# Side-chain changes in a minibinder against a Paenibacillus beta-hydroxyacyl-ACP dehydratase

## The covered surface

The binder covered a surface of helices, strands and loops on beta-hydroxyacyl-ACP dehydratase from Paenibacillus, an enzyme of fatty acid synthesis. Aliphatic and aromatic side chains lay there among charged residues and accessible backbone groups. All structures and all shifts in binding described here were computed, and none was checked by measurement.

Target sequence: MPVRSIFTPGHILPGPKPWILVDRVLDTVSVAQISTCKLISASDYFLQGHFQHYSVYPGVLLIEGIRQSLYLWLSRRTPDPHAIELRDMQVRFLTPAVPGDVIRYDITVQGSSEKGSFGRISATGTVDAKVVLTFQAACNLGEIKAENLSG

Starting binder sequence: SEKREKLRKALEEFKEKVRKAKSEEEAKKALEDFKNEVKKNFGNSKGLSSEEIDQLLVEIFERLMGMKKLSPEIKLFLMLGVTKITYHALQ

Co-folded model of the target and the binder:
């Protein structure tokens, strides 16, 4: 039996624990895809203060969750993953996420047909199959090209 | 809308102050300046949906997270602070 190589994203992600915004990598990953999730808690540090009576998980934290998920994807392809940069982001926020929700990120890496350029990624965040956001961006995939993602 | 454009301008000023900051303390002061600007110009008025606020913050997220001179911890601290200030004032 293979040993589970990742117990939690916190063992892989380089940031401090309050900035770990992905809780689990799900088993739907292919060479060009990763799925992850984040449990949104009423006690999350990010929701304290002014949101006491009406809590909405900020959309920029959803985007950071996608960025951290891309780092996890990259870490499975190289022993020395680089920091993920996102450019030219196109985001649609359709439904707010709130405490008690589990946000699921489904991310596809498409790469670039031109060597040396940023690749493309797309992602969907869902709660109970309802779309919370759709996301597209350019991403610094480094040495991983579209032709190397054949599947 | 006029509120959306005023917020966009305040966010641009914040971004520029962070870009020009010579230390983490100066970057944190940019956050305090943003807080005061928002209080001065908006008070606690209802005016923007969370979707509208998030769309404006996406632009700041992209620029702030790309600033290599700041540690990831400071970048997230600033982004959370801007987000909290904006939601409090305008949602």
């Amino acid at each position: 039996m293979p040993v589970r190589s990742i117990f939690t994203p916190g063992h892989i992600l380089p940031g401090p624990k309050p900035w770990i915004l992905v809780d689990r990598v799900l088993d739907t990953v292919s060479v060009a895809q990763i799925s992850t999730c984040k449990l949104i808690s009423a006690s999350d540090y990010f929701l304290q203060g002014h949101f006491q009576h009406y809590s909405v998980y900020p959309g920029v934290l959803l985007i950071e969750g996608i960025r951290q998920s891309l780092y996890l994807w990259l870490s499975r392809r190289t022993p020395d993953p680089h920091a993920i940069e996102l450019r030219d982001m196109q985001v649609r926020f359709l439904t707010p996420a709130v405490p008690g929700d589990v946000i699921r990120y489904d991310i596809t890496v498409q790469g670039s047909s031109e060597k040396g350029s940023f690749g493309r990624i797309s992602a969907t965040g869902t709660v109970d199959a309802k779309v919370v956001l759709t996301f597209q961006a350019a991403c610094n995939l480094g040495e991983i090209k579209a032709e190397n993602l054949s599947g | 809308s006029e509120k959306r454009e005023k917020l966009r301008k305040a966010l641009e000023e914040f971004k520029e102050k962070v870009r020009k900051a010579k230390s983490e303390e100066e970057a944190k002061k940019a956050l305090e300046d943003f807080k005061n600007e928002v209080k001065k110009n908006f008070g606690n008025s209802k005016g923007l949906s969370s979707e509208e606020i998030d769309q404006l913050l996406v632009e700041i997220f992209e620029r702030l997270m790309g600033m290599k001179k700041l540690s990831p911890e400071i970048k997230l601290f600033l982004m959370l602070g801007v987000t909290k200030i904006t939601y409090h004032a305008l949602q």

Helix 3 of the 91-residue binder lay against target V60, I63, M89 and F93, while helix 4 reached target W19, F46, H50 and P58. Each variant was compared with the reference, the best design up to that point.

## Helix 3 and the interface margins

The change E62->P replaced a binder glutamate that rested on target M89 and hydrogen-bonded to the backbone of target D88, despite their like charges. The variant was a much poorer predicted binder. Proline still touched M89, but the hydrogen bond was gone and the pose shifted. Proline also lacks the amide hydrogen that a helix needs, so distortion of helix 3 may have added to the loss.

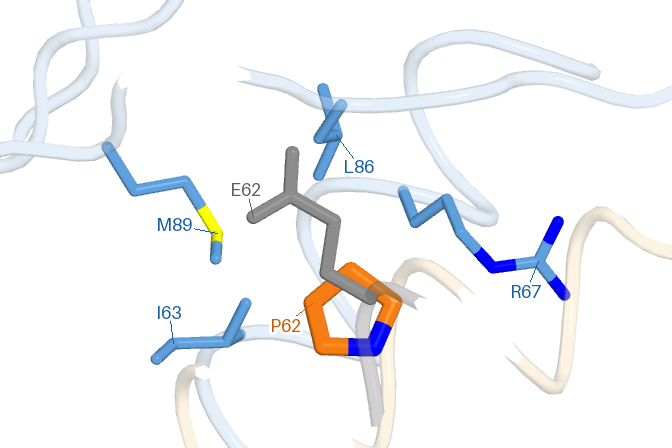
E62->P near target I63, R67, L86 and M89, with the old binder laid onto the new pose, the old side chain in gray, the new one in orange and target residues in blue. Each close-up shows one of several predicted models, with close polar atoms joined by dashes; a bond that most other predictions lack is treated as absent in the text.

Binder L57, which only grazed target V60, was changed next (L57->F). The modelled interaction got weaker. Phenylalanine found no lasting target contact, and binder V58 lost touch with target I63, suggesting that the larger ring disturbed the neighboring packing.

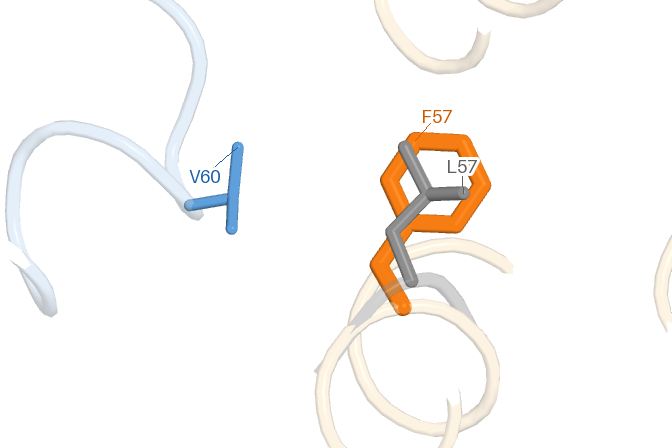
L57->F beside target V60.

In helix 4, Y87->F removed the hydroxyl from a binder tyrosine that lightly touched target P58 and G59. Predicted binding was essentially unchanged, and the tyrosine was retained. Phenylalanine lay against target Y54 and P58, so the hydroxyl appeared dispensable.

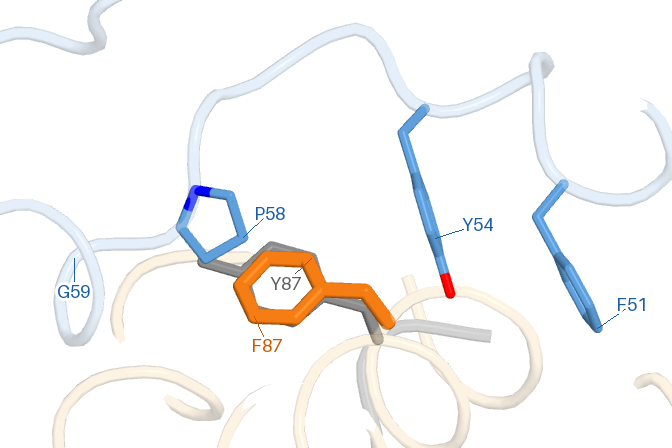
Y87->F with target F51, Y54, P58 and G59.

V58->Y altered a binder valine that sat against target I63 and F93. This was predicted to weaken binding greatly, and the variant could not be placed on the target with confidence. A site suited to a compact valine probably had too little room for tyrosine.

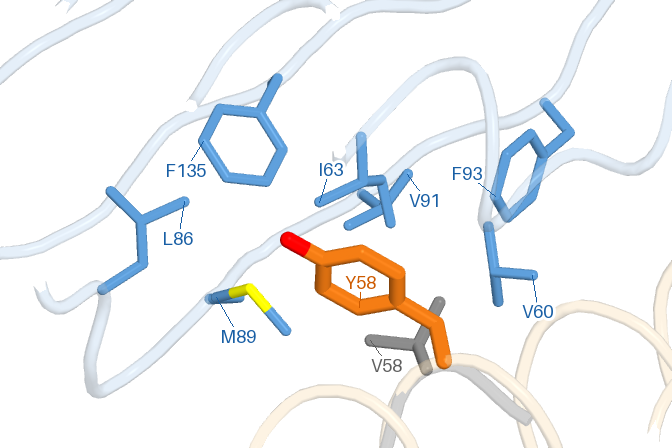
V58->Y among target V60, I63, M89, V91 and F93, with the variant laid onto the earlier design's pose.

Binder F61 spanned target V60, I63, E64 and M89 before the change F61->L. The modelled interaction stayed about as strong, and the reference stood. Leucine kept only I63 and M89, which implied that the wider reach of the ring added little.

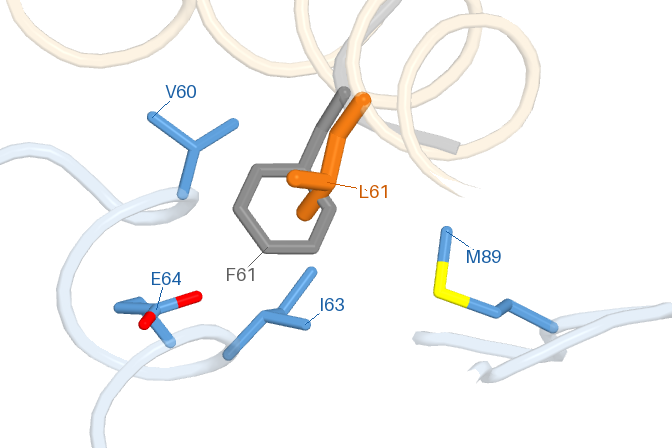
F61->L with target V60, I63, E64 and M89.

K68->S shortened a binder loop lysine that had marginal contact with target E85. The variant was level with the reference by the score and was not adopted. Serine made no persistent contact, so the loose pairing of opposite charges had probably contributed little.

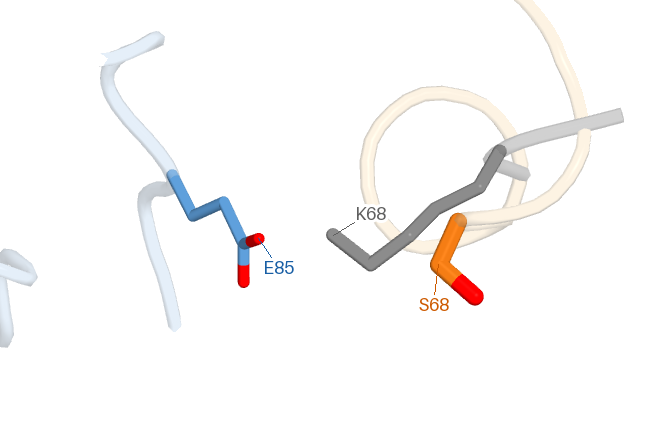
K68->S near target E85.

L57->W put tryptophan in place of the binder leucine at the edge of target V60. A far poorer predicted binder resulted, with no reliable pose. Taken with the phenylalanine variant, this suggested that the position accommodated aromatic bulk badly.

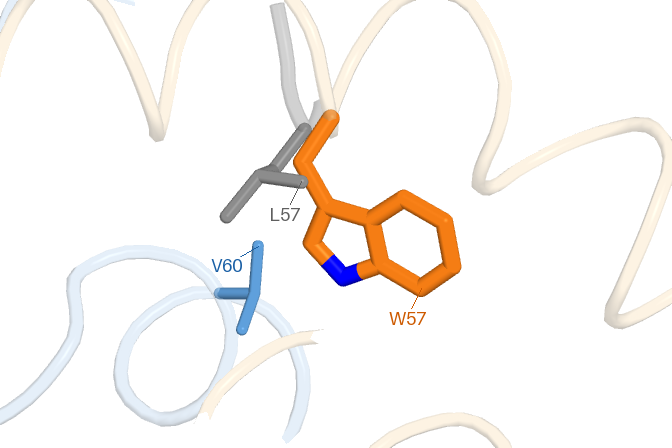
L57->W beside target V60.

M65->D exchanged a binder methionine that had no stable target contact for aspartate. The modelled interaction got stronger, and the variant became the reference. D65 hydrogen-bonded to the backbone of target L86, although binder F61 lost contact with target V60. The short carboxylate probably helped by accepting a bond from a strand amide, which methionine had left unused.

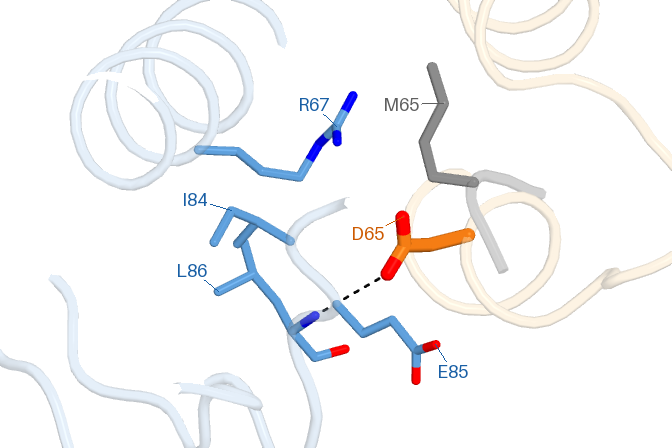
M65->D with target R67, I84, E85 and L86.

In this new reference, binder F61 touched target I63, E64 and M89, and F61->N made the position polar. Predicted binding held steady, so phenylalanine remained. Asparagine gave up the packing but hydrogen-bonded to target R67, which also formed a salt bridge with binder D65. Polar contacts may have offset the lost ring, and, as with leucine, an aromatic side chain seemed unnecessary.

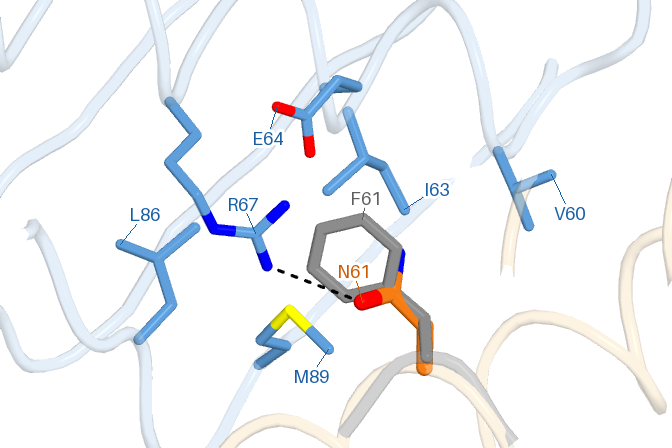
F61->N with target V60, I63, E64, R67, L86 and M89.

## Helix 1 and the helix 4 face

A10->L enlarged an alanine in binder helix 1 that made no regular contact with the target. The variant was superior by the score and was carried forward alongside D65. Leucine did not reach the target either, although binder P72 now touched target A83. The contacts did not explain the gain; an indirect effect through the binder's own packing was one possibility.

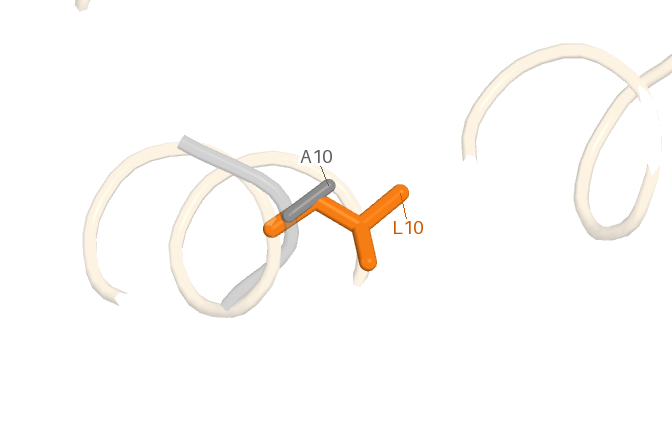
A10->L, with no target residue close enough to be drawn.

F77->Y added a hydroxyl to a binder ring that leaned on target W19. It made no appreciable difference to predicted binding and was set aside. Tyrosine preserved the W19 contact, consistent with either aromatic ring serving against the indole.

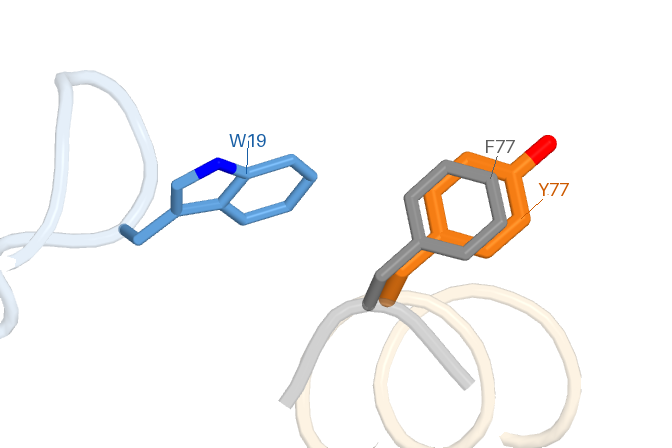
F77->Y beside target W19.

Binder H88 lay against target H50 when H88->R was introduced. The variant was a comparable predicted binder, and histidine was kept. Arginine maintained the contact and added a hydrogen bond to H50, while binder P72 lost target A83. A hydrogen bond at the rim, where water competes for it, may have been worth little.

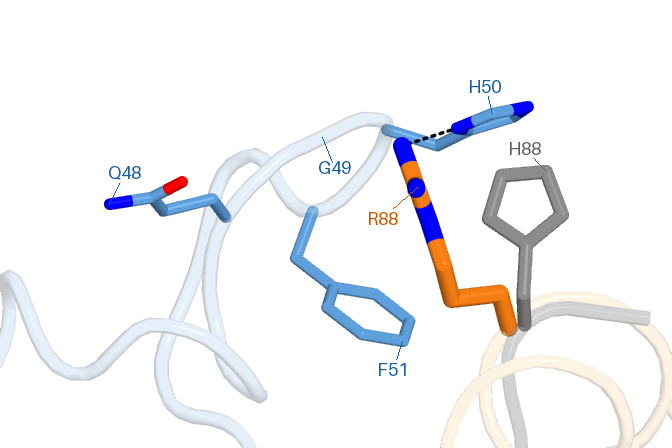
H88->R with target Q48, G49, H50 and F51.

K84->L substituted a branched hydrophobic residue for a binder lysine that now rested on target Y45. The change was predicted to weaken binding. Leucine met target F46 instead, and binder H88 and P72 lost their contacts with target H50 and A83. The long, flexible lysine may have suited this aromatic edge better, laying its methylenes against a ring while keeping its charge solvated.

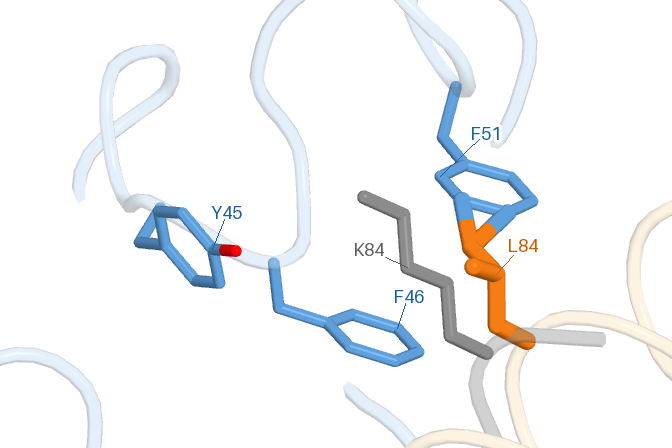
K84->L with target Y45, F46 and F51.

L76->R placed a positive charge where a binder leucine touched target W19 and E64. The modelled interaction was neither clearly stronger nor weaker, and the reference was unchanged. Arginine stayed against E64 without forming a salt bridge and lost W19. Binder D54 gained contacts with target G59 and V60 while binder F61 lost its packing, so gains and losses may have cancelled.

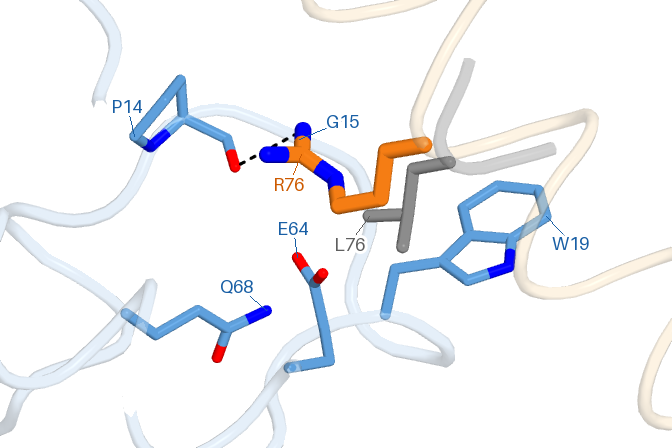
L76->R with target P14, G15, W19, E64 and Q68.

## Around target V60, E64 and M89

L57->F was then made in the reference carrying L10 and D65, where binder L57 sat directly against target V60. The variant was markedly inferior by the score. Phenylalanine merely brushed V60, and binder T83 also lost that residue. New contacts from binder E51, D54 and Q55 evidently did not compensate, and the result again pointed to a poor fit for aromatic rings at this position.

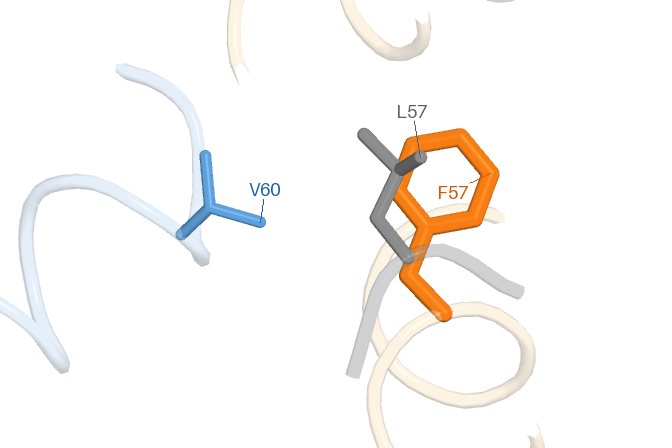
L57->F beside target V60, in the binder carrying L10 and D65.

E62->Y replaced the binder glutamate, which by now hydrogen-bonded to the backbone of both target D88 and M89 and lay against M89. Predicted binding weakened. Tyrosine retained the M89 packing but made no backbone hydrogen bond. Since proline had shown the same loss, bonding to the backbone probably mattered more than relief of the repulsion from D88.

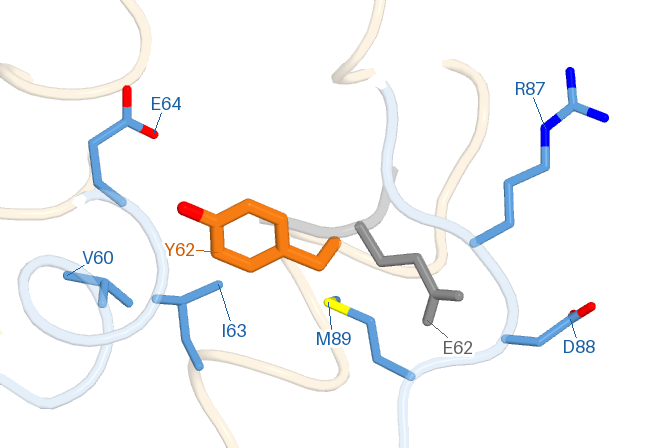
E62->Y with target V60, I63, E64, R87, D88 and M89.

M79->K introduced a charge at a binder methionine that contacted target V60. The variant was a better predicted binder and became the reference. Lysine lay along target E64 and formed a salt bridge with it, despite the nearby positive charge of target R67. Binder D54 also gained packing on target G59 and V60 and a hydrogen bond to the V60 backbone, while binder F61 lost target I63 and M89. Similar shifts had accompanied L76->R without benefit, making the salt bridge the likelier source of the gain.

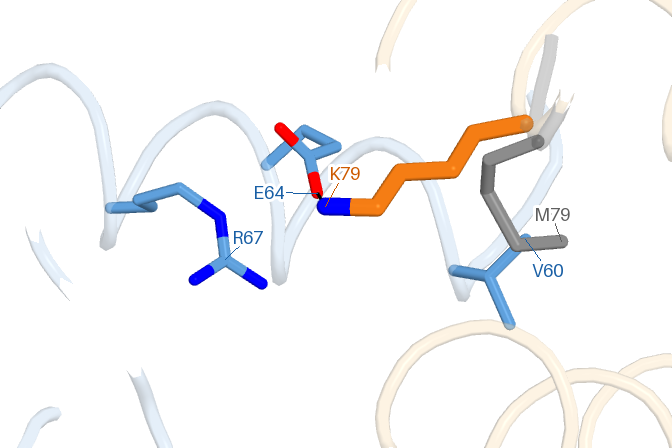
M79->K with target V60, E64 and R67.

## The complete interface

The best design overall carried A10->L/M65->D/M79->K. It was a far better predicted binder than the starting design, and its interface was modelled with confidence.

Final binder sequence: SEKREKLRKLLEEFKEKVRKAKSEEEAKKALEDFKNEVKKNFGNSKGLSSEEIDQLLVEIFERLDGMKKLSPEIKLFLKLGVTKITYHALQ

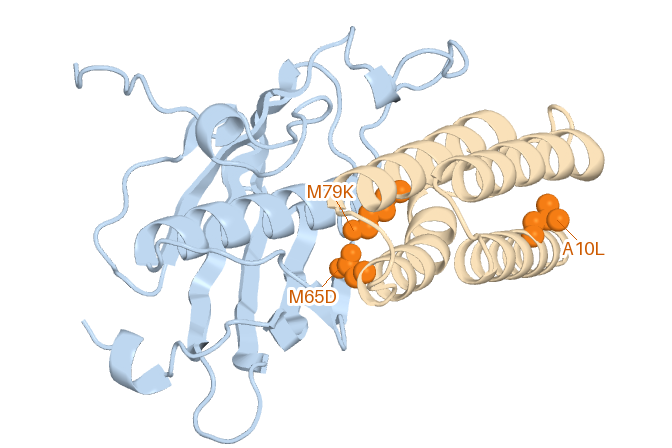
The whole final complex, with the target in pale blue, the binder in pale orange and the side chains that differ from the start as orange spheres.

## What the target wanted from a binder

The predictions favored acidic side chains along helix 3 that could bond to the target's backbone: binder E62 at D88 and D65 at L86. Binder D54 bonded similarly at G59 and V60 but was never varied. Between these anchors, they favored modest aliphatic residues, with binder L57 against target V60 and V58 against target V91 and F93.

On helix 4, they favored binder K79 paired with target E64 and binder K84 beside target Y45. Binder L76, F77 and L80 covered target W19, while T83 and Y87 covered target P58. Leucine at binder position 10 was also preferred, for no reason evident at the interface.

Binder positions 61, 68, 76, 77, 87 and 88 tolerated the replacements tried, without predicted gain. The predictions argued against aromatic bulk at 57 and 58, leucine at 84, and proline or tyrosine in place of the backbone-bonding glutamate at 62.